A glutamate projecting from a helix, next to a strip of leucine and valine side chains, is the most distinctive residue of this site on a glutaredoxin family protein from Pallidibacillus. The binder is a 94-residue minibinder. All structures and binding outcomes here are computational estimates, and none has been measured.

Target sequence: MVELILYAREGCHLCEEAELQLKVLQTSFPFNVKQIDIETDDQLNLKYGLSIPVIEYKGQVIQEGKIDTGKLILILQKIMEDNGCTI

Starting binder: QPSVKEIMLLIYKRIKKVYNSDDDEIAELLKKIPQVIAEIPETPETEKMMKIAAILLLMIYQFIKNNKGGSRRSRRRLRRRLRRLLRRLRRLRR

This is the structural model for those sequences.
């Protein structure tokens, strides 16, 4: 099962938007989301604090900040093809 | 665990928070969305099309947020997208 990591923090409006986008896309694409609060790790806060929300797949950032649904769909389609998943 | 209908209704609630006008054609189109969603039978056939509709509704939400000035062109595009969405949803009621 494809797993995406969402780096976020509480009180982040863009993060709440990303959470909604991922929830909607999960109805059409088979993936799991692991949400990590960057406030729990000083190194994550240093790395991503100015970029959140950050969506990461297999260690690579696929989008950050203001998440564009159309671009995210294209990326997800590629990920699903690479993993032999049908949509 | 939420159903596709529940997800669409969550998106609708977000749209209502950002679209403040109550008495224009767009507001009237928006009011029809939850009623039409409620009337759709939940079958495997409708579920597939409802997933597409949920994505379309999400994109409408983002369009509204990105075009908060309410230009004449953006309002025309919004009306067209809403009418198209409603047409798709109404076909699923049968």
């Amino acid at each position: 099962m494809v797993e995406l990591i969402l780096y976020a923090r509480e009180g982040c409006h863009l993060c709440e938007e990303a959470e909604l986008q991922l929830k909607v896309l999960q109805t059409s694409f088979p993936f799991n989301v692991k949400q990590i609060d960057i406030e729990t790790d000083d190194q994550l806060n240093l790395k991503y604090g100015l970029s959140i929300p950050v969506i990461e797949y297999k260690g690579q950032v696929i989008q950050e900040g203001k998440i564009d649904t159309g671009k995210l769909i294209l990326i997800l389609q590629k990920i699903m093809e690479d993993n032999g998943c049908t949509i | 665990q939420p159903s596709v209908k529940e997800i669409m209704l969550l998106i609708y609630k977000r749209i209502k928070k950002v679209y403040n006008s109550d008495d224009d054609e767009i507001a009237e189109l928006l009011k029809k969305i939850p009623q039409v969603i409620a009337e759709i039978p939940e079958t495997p056939e409708t579920e597939k099309m409802m997933k597409i509709a949920a994505i379309l509704l999400l994109m409408i939400y983002q369009f509204i947020k990105n075009n908060k000035g309410g230009s004449r062109r953006s309002r025309r595009r919004l009306r067209r997208r809403l009418r198209r969405l409603l047409r798709r949803l109404r076909r699923l009621r049968r």

That glutamate, target E17, initially forms salt bridges with binder R14 and K65 and a hydrogen bond with binder Y61. The nonpolar strip, target L20, V24 and L25, receives I7 and I11 from the binder's first helix and I55 and L58 from its third. Each trial modifies the baseline, the best design so far.

Trial 1 introduces L58F/Y61W/Q62T, all in the third helix. Predicted consequence: greatly weakened binding. F58 keeps most of the leucine's contacts but loses target T69, W61 lies against target E17 and L20 without the tyrosine's hydrogen bond, and T62 trades a hydrogen bond to target T69 for packing on E17. Binder R14 also loses its salt bridge. The depleted polar contacts may explain the result, though no single substitution can be blamed.

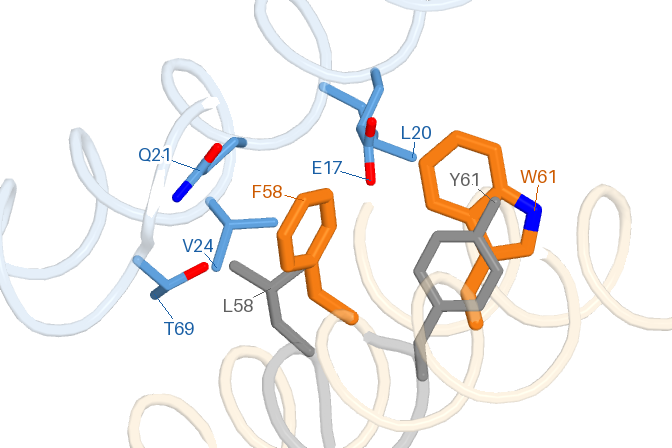
L58F and Y61W near target E17, L20, Q21, V24 and T69, with old side chains in gray, new ones in orange and target residues in blue. Each close-up shows one of several predicted models, with close polar atoms joined by dashes; the description keeps to bonds found in a majority of the models.

Trial 2 tests R14G/I55V/K65R. The model suggests that this set severely hinders recognition of the target. No reliable bound arrangement emerges. Glycine removes the side chain that paired with target E17 and covered L20, valine shortens the one against target L25, and arginine keeps the charge at binder position 65.

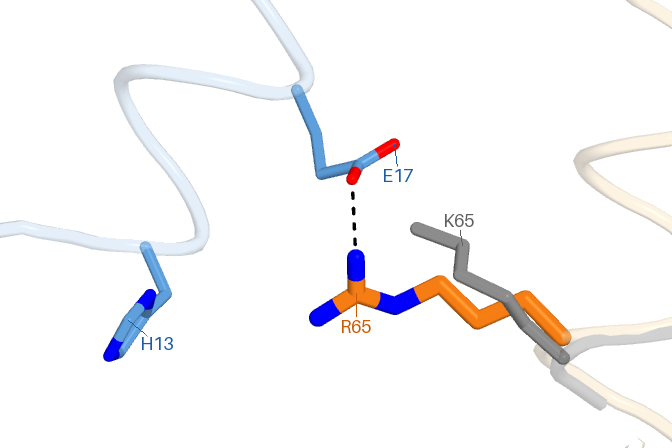
K65R with target H13 and E17.

Trial 3 makes Y61H alone, and the computed strength of binding shrinks. The tyrosine hydrogen-bonded to target E17 and rested on L20, whereas the shorter histidine holds no consistent contact, presumably for lack of reach. Binder Q62 gains hydrogen bonds to the target backbone, but binder R14 loses its salt bridge and binder V4 leaves target T27.

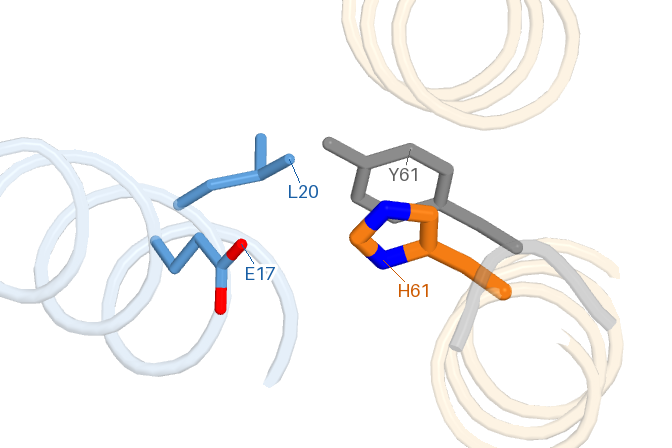
Y61H with target E17 and L20.

Trial 4 is L58I. By the model's reckoning, this variant is a far weaker binder than the baseline. The leucine nestled among target L20, Q21, V24 and T69, while the isoleucine variant cannot be placed with confidence. The two side chains are isomers, so shape probably matters: branching next to the backbone may suit neither this niche nor the helix.

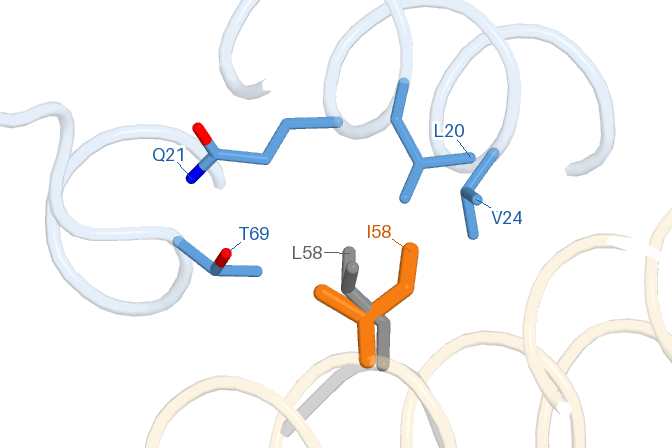
L58I, laid onto the earlier design's pose, with target L20, Q21, V24 and T69.

Trial 5 combines I7S/L58Y. Predicted consequence: much weaker binding. Both original side chains lay against target V24, and the variant has no dependable pose. Serine withdraws nonpolar surface and tyrosine adds a bulky ring, either of which could spoil the fit.

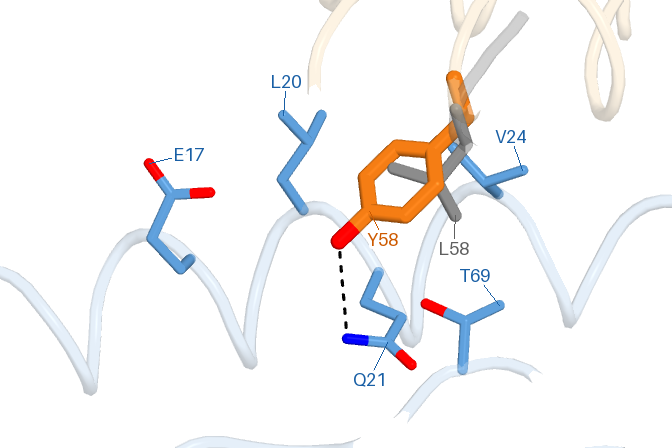
L58Y with target E17, L20, Q21, V24 and T69.

Trial 6 introduces V4I/R14I/K65R. The model suggests that these substitutions strongly impair recognition. I4 still meets target T27, and I14 meets target L20 but cannot form a salt bridge. R65 pairs with target E17 while also approaching the like charge of target K66. Binder L58 and Y61 slip off target L20. Lost attraction and added repulsion may both contribute.

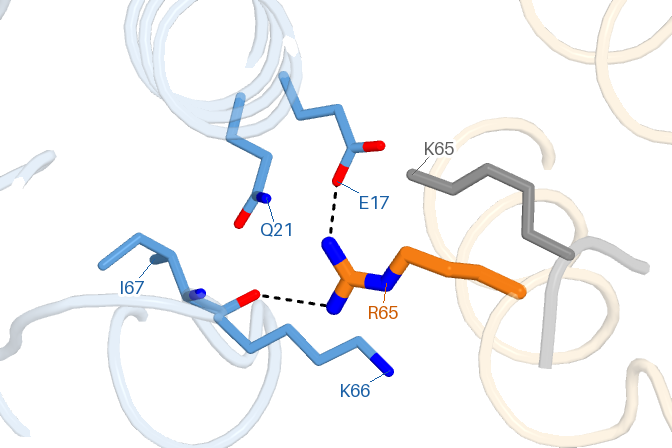
K65R with target E17, Q21, K66 and I67.

Trial 7 makes K51V in the third helix, and predicted binding falls sharply. The lysine lay along target T27 and hydrogen-bonded to its backbone. Valine has neither the length nor the donor group, and no credible complex is obtained.

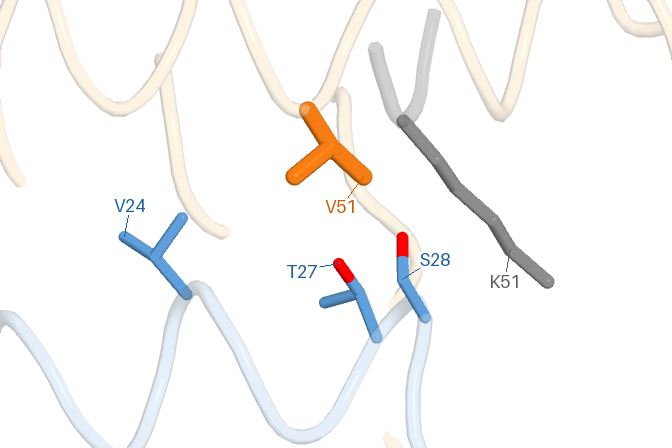
K51V with target V24, T27 and S28.

Trial 8 tries K51L, which by the model's reckoning binds far more weakly than the baseline. Again the binder finds no reliable placement. Since a longer nonpolar side chain also fails, the lysine's hydrogen bond to target T27 is probably important.

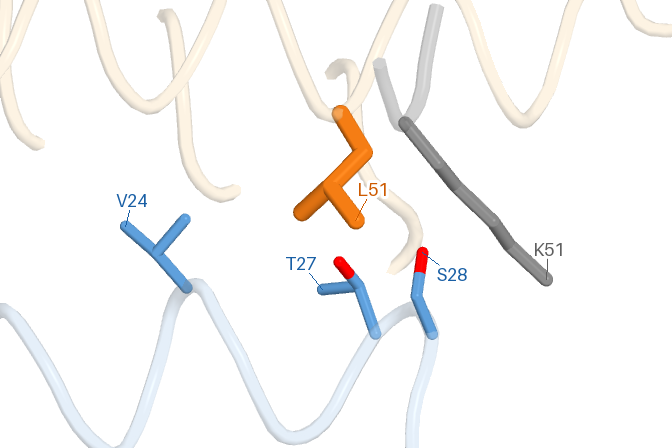
K51L with target V24, T27 and S28.

Trial 9 is N66D. Predicted consequence: strengthened binding. The binder's asparagine hydrogen-bonded to K66 in a target loop, and the aspartate forms a salt bridge with that lysine. Adding a complementary charge at nearly constant size likely accounts for the gain. N66D enters the baseline.

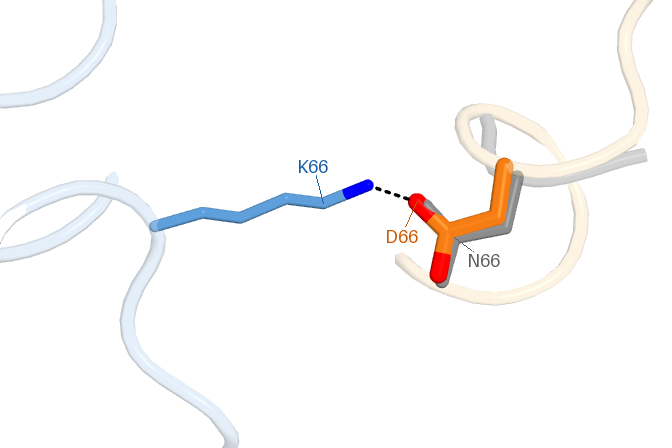
Binder N66D with target K66.

Trial 10 tests I7L/I11L/I55S. The model suggests that this combination hinders recognition. Both leucines retain target V24, with L7 adding target K23 and L11 adding target L20. S55, however, only grazes the surface around target L25 that isoleucine covered. Binder L58 picks up L25 but, like binder Y61, loses L20. This rearranged packing seems to outweigh the new contacts, including those of binder Q62.

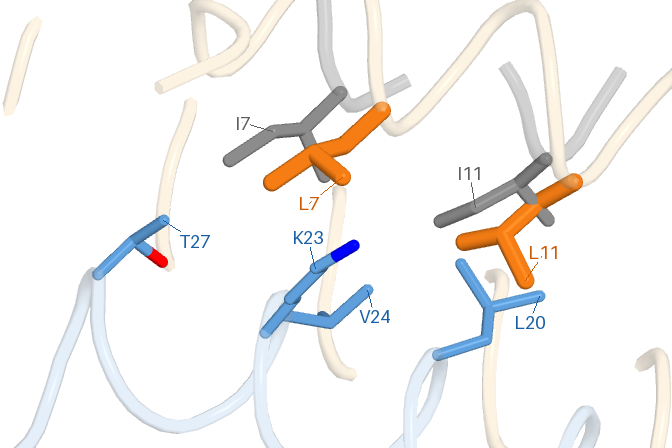
I7L and I11L with target L20, K23, V24 and T27.

Trial 11 pairs M8I/Y61H, and the computed strength of binding drops steeply. Binder position 8 has no lasting target contact in either form. H61 merely brushes target L20, and target E17 loses both the tyrosine hydrogen bond and the salt bridge from binder R14. As in trial 3, Y61 appears to support the arginine's pairing. The contacts do not reveal what M8I contributes.

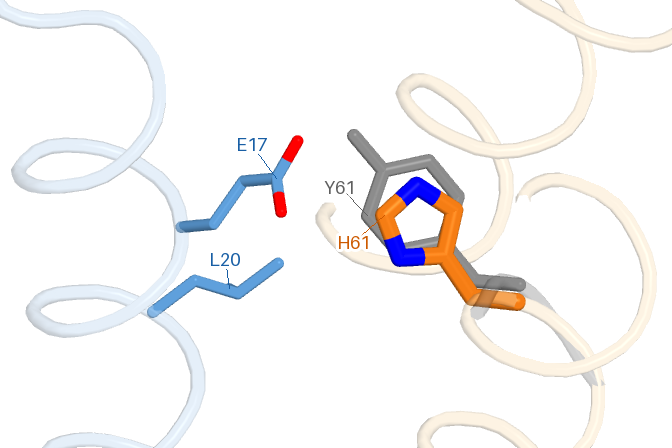
Y61H with target E17 and L20.

Trial 12 introduces R14P/A54Q/K65W. By the model's reckoning, the variant is a much weaker binder than the baseline. Both positive partners of target E17 are removed, proline probably disturbs the first helix, and glutamine enlarges a residue that just reached target V24. With no trustworthy pose, these effects cannot be separated.

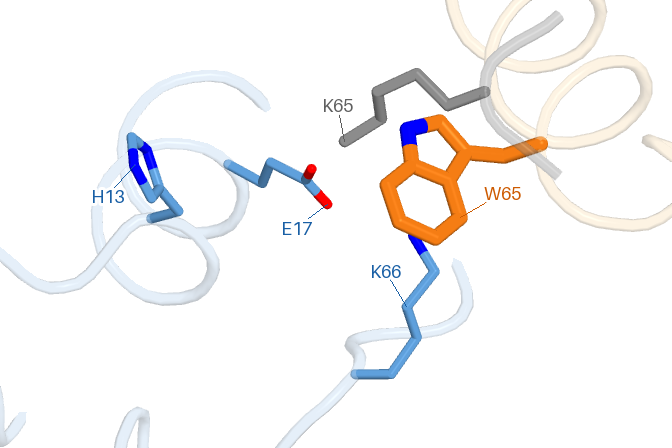
K65W with target H13, E17 and K66.

Trial 13 combines P2M/V18T/M59F. Predicted consequence: stronger binding. M2, in a binder loop, only skims target K23, and binder position 18 remains without steady contact. Where M59 met only target T69, the broad ring of F59 covers T69, G70 and I73. This added packing is the likeliest cause, although the trial does not isolate it. All three substitutions are carried forward.

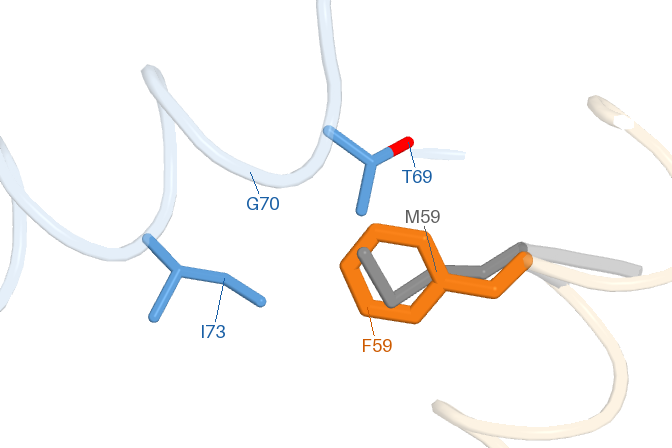
M59F with target T69, G70 and I73.

Trial 14 tests M2D/L58N/K65Y. The model suggests that the set greatly hinders recognition. Binder position 2 stays marginal. N58 hydrogen-bonds to target Q21 and keeps V24 but gives up L20 and T69, while Y65 forfeits the salt bridge to target E17. Binder L10 and I55 also lose their packing on target L20 and L25. One new hydrogen bond apparently cannot offset these losses.

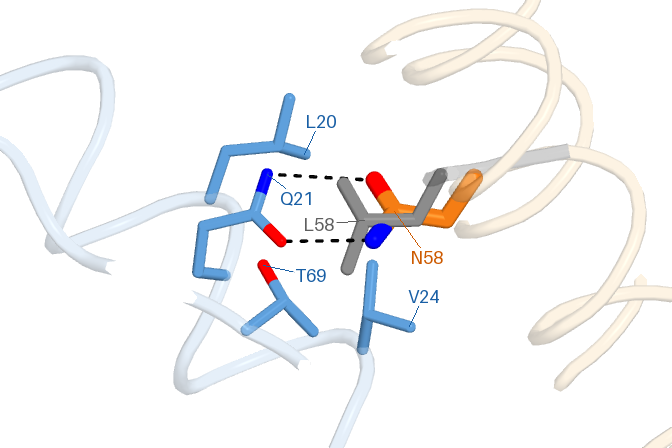
L58N with target L20, Q21, V24 and T69.

Trial 15 makes F59S, and predicted binding declines heavily. Serine keeps none of the ring's contacts with target T69, G70 and I73, and renewed packing of binder V4 on target T27 does not compensate. This single substitution supports the inference that a large nonpolar side chain matters here.

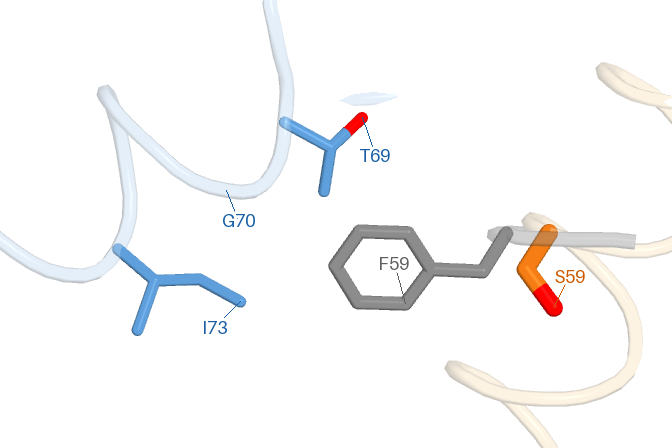
F59S with target T69, G70 and I73.

Trial 16 introduces I11V/Q62N. By the model's reckoning, this variant is a stronger binder than the baseline. V11 only brushes target L20 and V24, whereas the isoleucine packed on V24, and N62 preserves the hydrogen bond to target T69 with a shorter side chain. The contacts do not explain the gain. Both substitutions are retained.

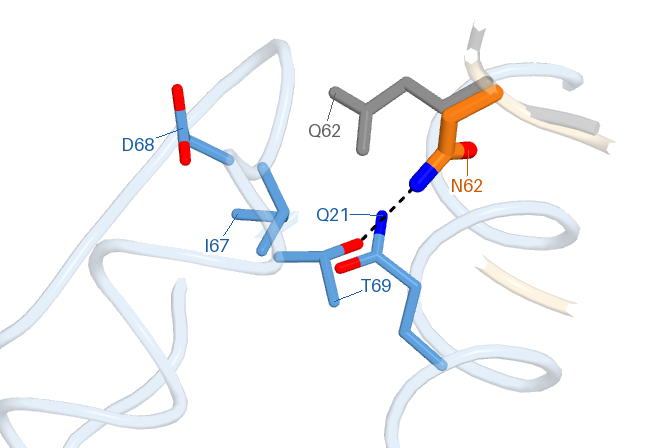
Q62N with target Q21, I67, D68 and T69.

The best design overall is P2M/I11V/V18T/M59F/Q62N/N66D. Its interface is modelled with confidence, and it is predicted to bind far better than the starting design.

Final binder: QMSVKEIMLLVYKRIKKTYNSDDDEIAELLKKIPQVIAEIPETPETEKMMKIAAILLLFIYNFIKDNKGGSRRSRRRLRRRLRRLLRRLRRLRR

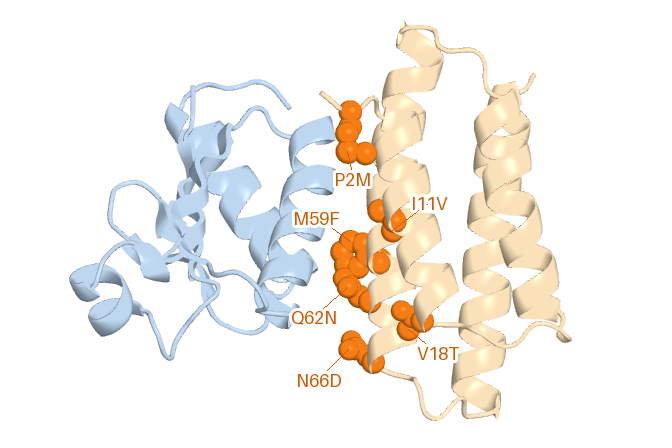
The final complex, with the target in pale blue, the binder in pale orange and side chains that differ from the start as orange spheres.

The predictions favor a nonpolar center bordered by well-matched polar groups. In the center, they favor leucine at binder position 58, among target L20, Q21, V24 and T69, and a large nonpolar residue such as phenylalanine at position 59, over target T69, G70 and I73. Binder I7, L10 and I55 complete the packing on target V24, L20 and L25, respectively, and position 11 tolerates valine.

At the border, the favored partners for target E17 are binder R14, K65 and Y61, although only the tyrosine is tested by a single substitution. Binder K51 donates a hydrogen bond to the backbone of target T27, an amide at binder position 62 hydrogen-bonds to target T69, and binder D66 complements target K66. The predictions argue against isoleucine at binder position 58, serine at 59, histidine at 61, valine or leucine at 51, and combinations that strip target E17 of its salt bridges.